# Nanobody designs against LptC

The target is the LPS export ABC transporter periplasmic protein LptC, from Colwelliaceae.

Target sequence: MSKVFSKYIIAIYFYVGLVASATGHTYFFGVSDLNVNPKTQRIEIIHQYTGHDIENAIAEGKQIHFSAEHKNYDLYIQQYFEQQFTLTQNKIKVPLNWLGFEVISGKIIAYQESTQQTFLSQMVVKNAILTDTYPKQVNTVNFQGVDLQGKAFFGSLTFDHRSKEEKITSQLVHE

Starting nanobody, numbered sequentially along the chain: DVQLQASGGGSVQAGGSLRLSCVASQNIFSSVAAGWYRQVPGSQRERVALIFGDNINYAGSVEGRFTISRDNAKNSIYLQMNNLKPEDSAVYYCRALRGRSYWGQGTQVTVSS

A model of the two together, with the target as the first chain:
């Protein structure tokens, strides 16, 4: 999954027919993984989204031309993820550190970490990434951790333009 | 103020092994995304391997031959490179992602056929 070539997306725009005929860009899925680090008890977050879709969403929202050559490329990518993905617990926003991102094989892979120790249980996740720009976008948030008793819990949440907030509940704790 | 020091490069014949080390000036690697990148003159840097928490990712060209590891007690990450090929010749850089990128100075790897 992580080996999508970044040049593939550039080639789509410069050669006729071969990439367009593949129809590989007609699927609109994004994935975020939330893992509680057992040593720090901080939430580690990895986002994986189609790079050109993120760029297009930023371009549309700001009414600009936006590509990797833009002087604020890194900043606008950061701001977009920070605006569209948030965690809330007990009605208080969980602070997230932006660690950075990479563009690999046409995907943006972005990294965040919570600033403090926290639990995933009862966390409200907002994920609106790409859902306003692409009504067909479906995002999955996978979560994994262990509780203080050492029991593993994990599960997933699904988001789209109609359901941008979901809550992690104890009923997802198993295995 | 984080400084990264890469070392362990050198010359080796094809099929050989090298181990790269990257030492941080502070205890940083336990809570960052960190990895190894390489660059041949005239090309963009490419990611070779990355570690973030329990997630490890390798470039397809090195998977099965290279292993990234982390030793938080020594503030270090490593790249074990086995079965080296001439196309692995490059300057290797370590990187830590924490709000911005921190880069090591690079260490040259040269693989002769």
């Amino acid at each position: 999954m992580s080996k999508v070539f970044s040049k593939y997306i550039i080639a789509i725009y410069f050669y006729v027919g071969l990439v367009a005929s593949a129809t590989g860009h007609t699927y609109f899925f994004g994935v975020s993984d939330l893992n509680v680090n057992p040593k720090t008890q901080r939430i580690e977050i990895i986002h994986q989204y189609t790079g050109h879709d993120i760029e297009n969403a930023i371009a549309e929202g700001k009414q600009i031309h936006f590509s990797a050559e833009h002087k604020n490329y890194d900043l606008y990518i950061q701001q977009y993820f920070e605006q569209q993905f948030t965690l809330t617990q007990n009605k208080i926003k969980v602070p997230l550190n932006w660690l950075g991102f990479e563009v690999i094989s046409g995907k943006i892979i972005a990294y965040q970490e919570s600033t403090q120790q926290t639990f995933l249980s009862q966390m409200v996740v907002k994920n609106a990434i790409l859902t306003d720009t692409y009504p067909k976008q479906v995002n999955t948030v996978n979560f994994q951790g262990v509780d203080l008793q050492g029991k593993a819990f994990f599960g997933s949440l699904t988001f789209d333009h109609r359901s941008k907030e979901e809550k992690i509940t104890s009923q997802l704790v198993h295995e | 103020d984080v400084q990264l020091q890469a070392s362990g490069g050198g010359s080796v014949q094809a099929g050989g092994s090298l181990r790269l080390s990257c030492v941080a000036s502070q205890n940083i690697f336990s809570s960052v995304a960190a990895g190894w990148y390489r660059q041949v003159p005239g090309s963009q840097r490419e990611r070779v391997a990355l570690i973030f928490g329990d997630n490890i990712n390798y470039a397809g060209s090195v998977e099965g031959r290279f292993t990234i590891s982390r030793d938080n007690a020594k503030n270090s990450i490593y790249l074990q490179m086995n079965n080296l090929k001439p196309e692995d010749s490059a300057v290797y850089y370590c990187r830590a992602l924490r709000g911005r990128s921190y880069w090591g100075q690079g260490t040259q790897v040269t693989v002769s056929s």

All structures and binding outcomes here are computed predictions, not measurements.

## L50F

L50F, in CDR2, is predicted to improve binding. The binder's Leu50 packs against target Tyr111, and Phe50 keeps that partner, while framework Arg47 stops packing against target Glu102. A broad aromatic ring may fit the tyrosine better than leucine does. This becomes the working design.

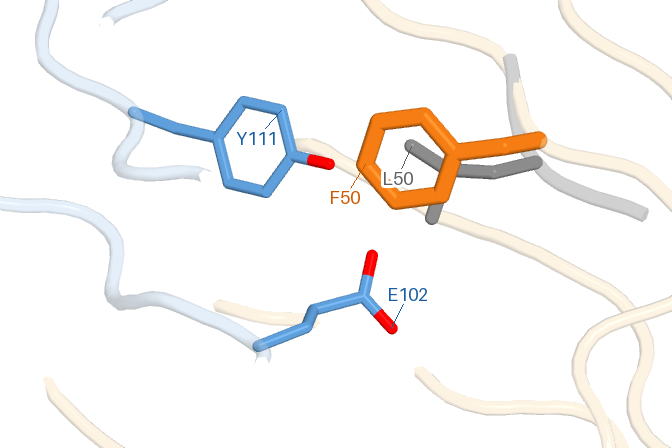
L50F near target Glu102 and Tyr111, with the old side chain in gray, the new one in orange and target residues in blue. Here and below, any dashes link polar atoms that lie close in one sampled model; the text counts only contacts that most of the models share.

## R95G

With R95G, in CDR3, the nanobody is less likely to bind, by the model. Arg95 forms a salt bridge with target Glu102, which glycine cannot replace, and the mutant has no reliable placement on the target. The charge pair probably helps anchor CDR3, so Arg95 stays.

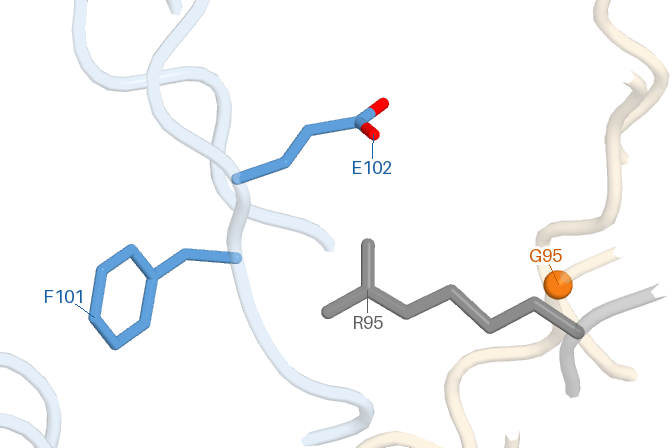
R95G beside target Phe101 and Glu102.

## G99T

The predicted effect of G99T is strongly negative. In the working design, CDR3 Gly99 makes a main-chain hydrogen bond to the backbone of target Leu99. With threonine, the model cannot settle on a binding position. A branched side chain may crowd this close approach or disfavor the loop shape it needs.

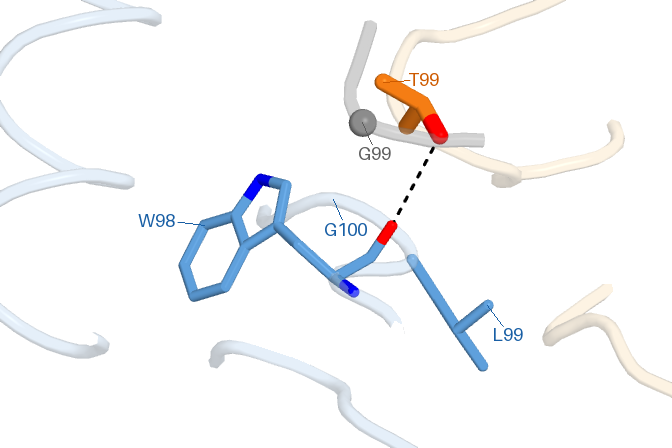
G99T with target Trp98, Leu99 and Gly100.

## G99D

G99D is inferior to the working design by the score. Asp99 loses the backbone bond to target Leu99 and finds no consistent partner, although binder Leu97 picks up a contact with target Gly100. Two quite different replacements suggest that the position benefits from glycine's small size or flexibility, and Gly99 is retained.

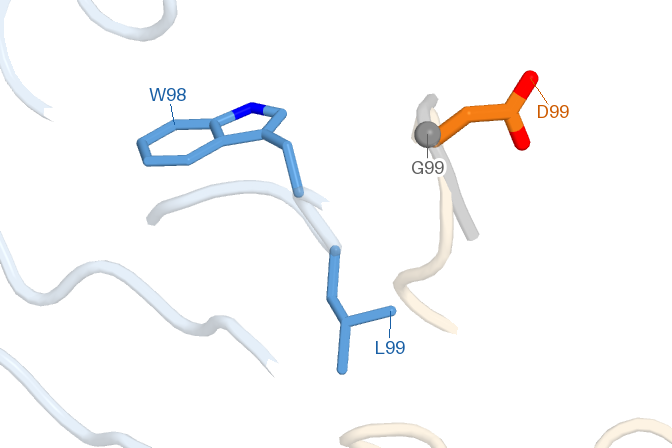
G99D beside target Trp98 and Leu99.

## L97I

L97I, in CDR3, is predicted to boost binding. Leu97 rests against target Tyr111, whereas Ile97 lies against Gly100 and Glu102 on the neighboring strand. In CDR2, the backbone of Asp54 and residue Asn55 both gain hydrogen bonds to target Glu44. The different branching may seat the whole nanobody better, and the mutation joins the working design.

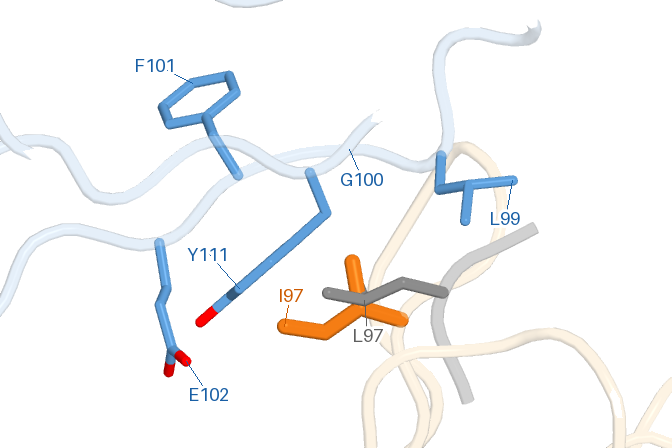
L97I with target residues Leu99 through Glu102 and Tyr111.

## D54I

The predicted effect of D54I, in CDR2, is positive. Asp54 packs against target Pro38 and bonds to Glu44 through its backbone. Isoleucine preserves both contacts and extends the packing to Asn35 and Asn37, while binder Asn55 gains a hydrogen bond to target Asn35. The added nonpolar surface probably helps, as may removing a negative charge near Glu44. Ile54 is carried forward.

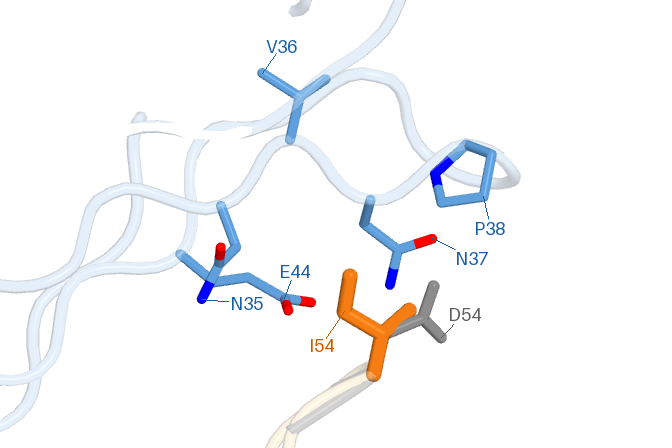
D54I near target residues Asn35 through Pro38 and Glu44.

## R98P

R98P, in CDR3, is predicted to impair binding. Arginine and proline both only graze target Leu99, but the adjacent binder Gly99 loses its backbone bond to that residue. Proline restricts the main chain and has no amide hydrogen to donate, which may disturb the pairing. New contacts from binder Ile97 to target Tyr111, and a salt bridge from binder Arg100 to target Asp74, do not compensate. Arg98 stays.

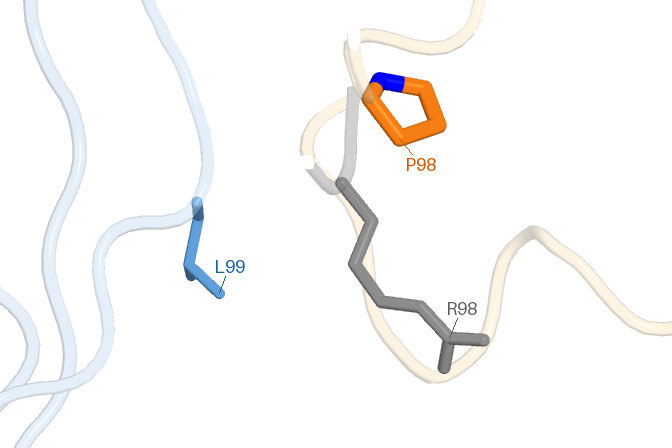
R98P beside target Leu99.

## F52D+G53S

F52D+G53S, both in CDR2, is far inferior by the score. Phe52 packs among target Glu44, Ile46, Leu99 and Tyr111, while Gly53 only brushes Asn37 and Glu44. The double mutant cannot be placed with confidence. Putting a carboxylate on a largely hydrophobic patch beside Glu44 is a plausible cause, but the serine's share is unknown. Neither mutation is kept.

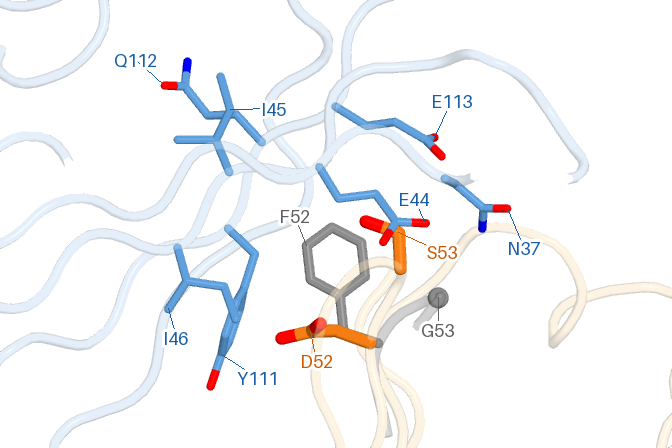
F52D+G53S laid onto the earlier design's pose, with target Asn37, Glu44, Ile46 and Tyr111.

## F52H

F52H makes the nanobody much less likely to bind, by the model. Histidine still reaches target Glu44, Leu99 and Tyr111 but loses Ile46, and binder Asn55 loses its hydrogen bond to Glu44. A smaller, more polar ring seems to cover this patch poorly, so the working design keeps Phe52.

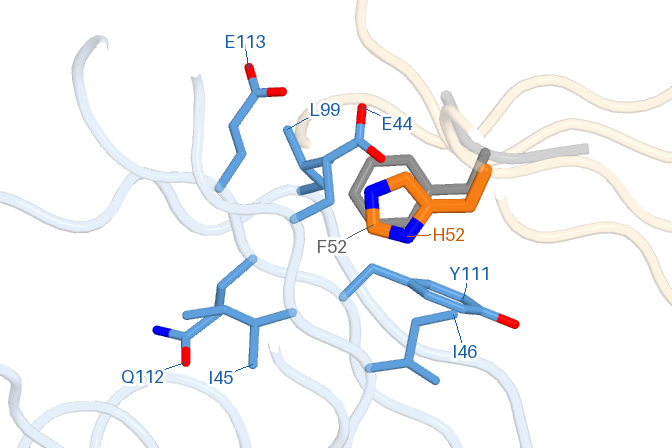
F52H among target Glu44, Ile46, Leu99 and Tyr111.

## S31N

S31N, in CDR1, leaves predicted binding about the same. Serine and asparagine both make only glancing contact with target Arg42, Leu99 and Glu113, consistent with a position at the rim of the interface. The working design is unchanged.

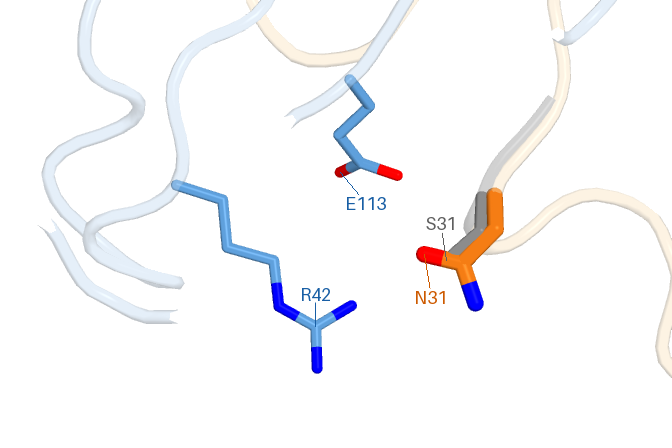
S31N near target Arg42 and Glu113.

## S31F+I97F

S31F+I97F is superior by the score. In CDR1, Phe31 gives up serine's faint contacts and has no lasting partner. In CDR3, Phe97 keeps isoleucine's packing on target Gly100 and Glu102 and adds Leu99 and Tyr111. Binder Val32 now touches target Leu99 and binder Gly99 gains a backbone bond to target Trp98, while Phe50 loses contact with target Ile46.

The contacts point toward the wider ring at 97, which spans two strands, though this design cannot separate the two mutations. Both enter the working design.

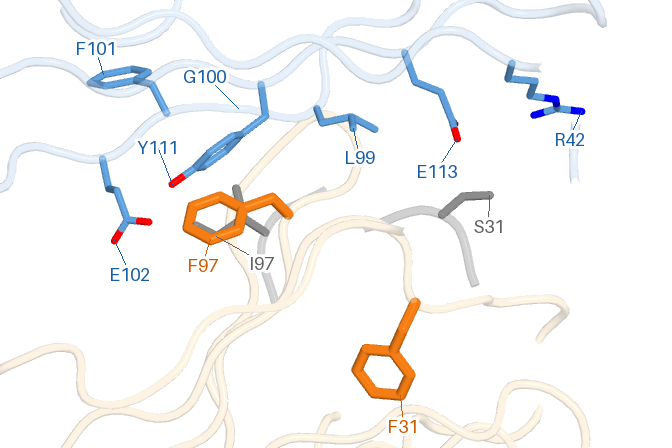
S31F+I97F with target Arg42, Leu99, Gly100, Glu102, Tyr111 and Glu113.

## N55G

N55G, in CDR2, is predicted to diminish binding. Asn55 hydrogen-bonds to target Asn35 and Glu44 and packs on Ile46, whereas glycine holds none of these contacts. Binder Ile54 also loses its packing on Asn35 and Asn37 and its backbone bond to Glu44. The asparagine appears to hold this part of the loop against the target, and it is retained.

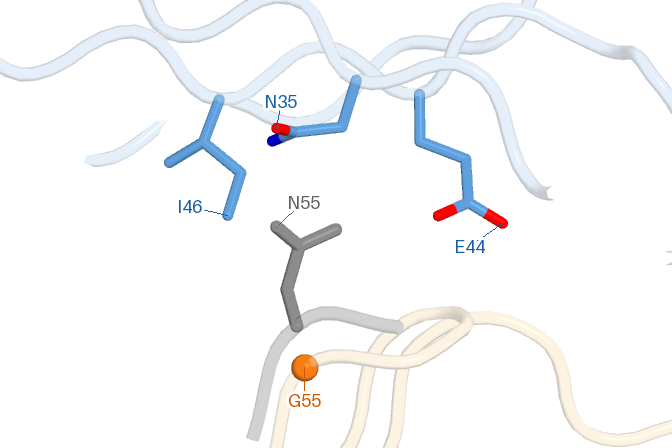
N55G beside target Asn35, Glu44 and Ile46.

## F50I

F50I is predicted to impair binding severely. Isoleucine still packs against target Tyr111, as phenylalanine does, but binder Val32 and Phe97 both lose contact with target Leu99. Hydrophobicity alone seems insufficient at 50, where the ring may also set how the other loops meet the target. Phe50 stays.

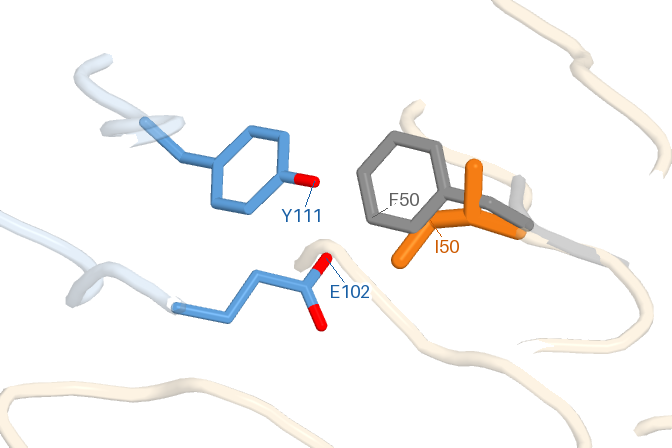
F50I near target Glu102 and Tyr111, with the old binder laid onto the new pose.

## F97L

The predicted effect of F97L, which restores the starting residue, is negative. Of phenylalanine's partners on the target, leucine keeps Tyr111 and loses Leu99, Gly100 and Glu102. Because Phe31 is present in both designs, this comparison shows a preference for Phe97 over leucine in its own right, probably owing to its greater reach. The working design keeps it.

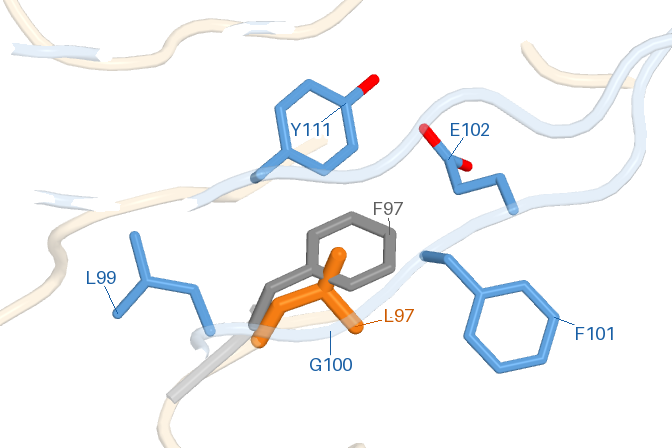
F97L with target residues Leu99 through Glu102 and Tyr111.

## F52I

By the score, F52I is far inferior to the working design. Isoleucine retains target Ile46 and Tyr111 but misses Glu44 and Leu99. Further along CDR2, Ile54 loses its packing on target Asn35 and Asn37, and Asn55 its hydrogen bond to Asn35. Taken with the histidine result, this suggests that the site needs both the breadth and the nonpolar character of Phe52, which stays.

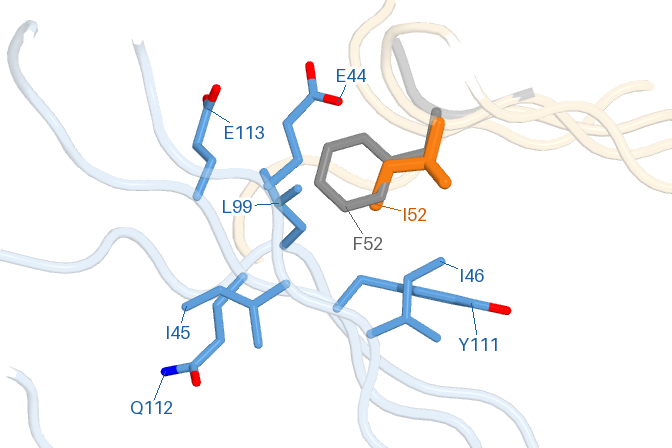
F52I among target Glu44, Ile46, Leu99 and Tyr111.

## R95N+F97Y

With R95N+F97Y, both in CDR3, the model finds binding much less likely. Asparagine removes the charge that pairs with target Glu102, and tyrosine adds a hydroxyl to the ring that packs on Leu99, Gly100, Glu102 and Tyr111. No dependable complex emerges. Losing the salt bridge fits the R95G result, but tyrosine's own effect is unresolved. The pair is not carried forward.

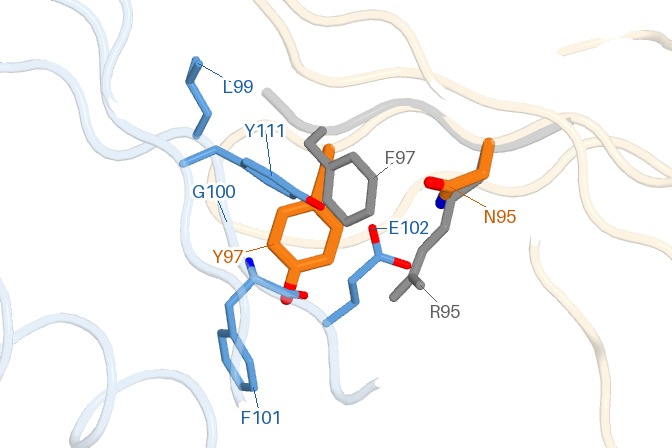
R95N+F97Y laid onto the earlier design's pose, with target Leu99, Gly100, Glu102 and Tyr111.

## F97Q

F97Q is predicted to diminish binding sharply. Glutamine hydrogen-bonds to the backbone of target Phe101, but of the ring's packing partners it keeps only Gly100. Binder Arg98 and Gly99 lose backbone bonds to target Leu99 and Trp98, respectively, and Val32 no longer touches Leu99. Binder Arg95 gains packing on target Glu102, and Arg98 on Leu99. These gains apparently cannot replace a broad nonpolar face and the backbone pairing beside it, so Phe97 remains.

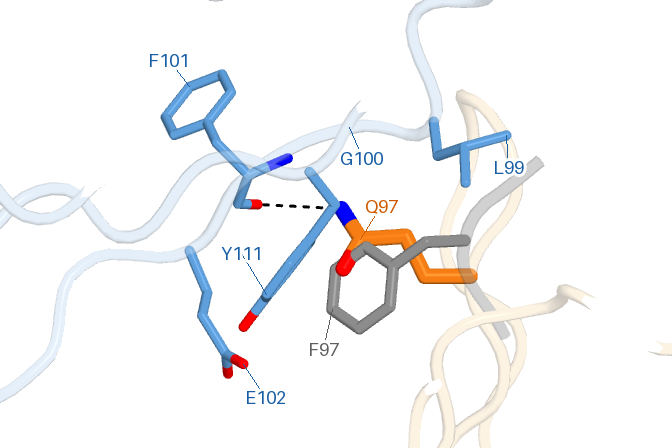
F97Q with target residues Leu99 through Glu102 and Tyr111.

## F50R

F50R has a strongly negative predicted effect. Arginine keeps the packing on target Tyr111 and adds a hydrogen bond to it. However, binder Ile54 loses its contact with target Asn37 and its backbone bond to Glu44, and binder Asn55 loses its bond to Asn35. The long, charged side chain may displace CDR2, again suggesting that fit at 50 matters beyond touching the tyrosine. Phe50 is kept.

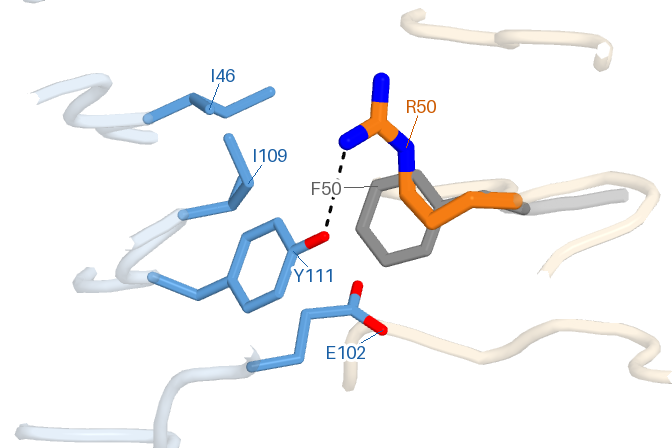
F50R among target Ile46, Glu102, Ile109 and Tyr111.

## Final design

The best design overall is S31F+L50F+D54I+L97F relative to the start. It is far superior to the starting nanobody by the score, and its interface is predicted with confidence.

Final sequence: DVQLQASGGGSVQAGGSLRLSCVASQNIFSFVAAGWYRQVPGSQRERVAFIFGININYAGSVEGRFTISRDNAKNSIYLQMNNLKPEDSAVYYCRAFRGRSYWGQGTQVTVSS

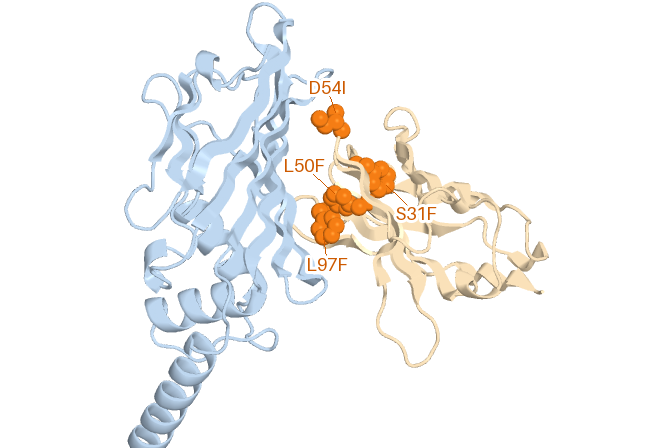
The final complex, with the target in pale blue, the binder in pale orange and the side chains that differ from the start as orange spheres.

## What LptC wants from a binder

The predictions favor phenylalanine at binder positions 50, 52 and 97, all of which meet target Tyr111. Phe52 also covers Glu44, Ile46 and Leu99, and Phe97 covers Leu99, Gly100 and Glu102. Aliphatic, polar or charged replacements tried singly for these rings are predicted to bind less well, even when they add a hydrogen bond.

Around this core, the model favors a positive charge at 95 to pair with target Glu102. Framework Tyr37 and Arg47 also engage that glutamate, though neither is mutated here. In CDR2, it favors nonpolar Ile54 against target Asn35 and Asn37, and the hydrogen-bonding amide of Asn55 at Asn35 and Glu44.

CDR3 also pairs backbone to backbone with target Trp98 and Leu99, and the predictions favor keeping glycine at binder position 99 and avoiding proline at 98. Position 31 appears tolerant, with no separate evidence that its phenylalanine helps. The main things to avoid are shrinking the three core rings or making them polar, removing the side chains of Arg95 or Asn55, and disturbing the CDR3 backbone.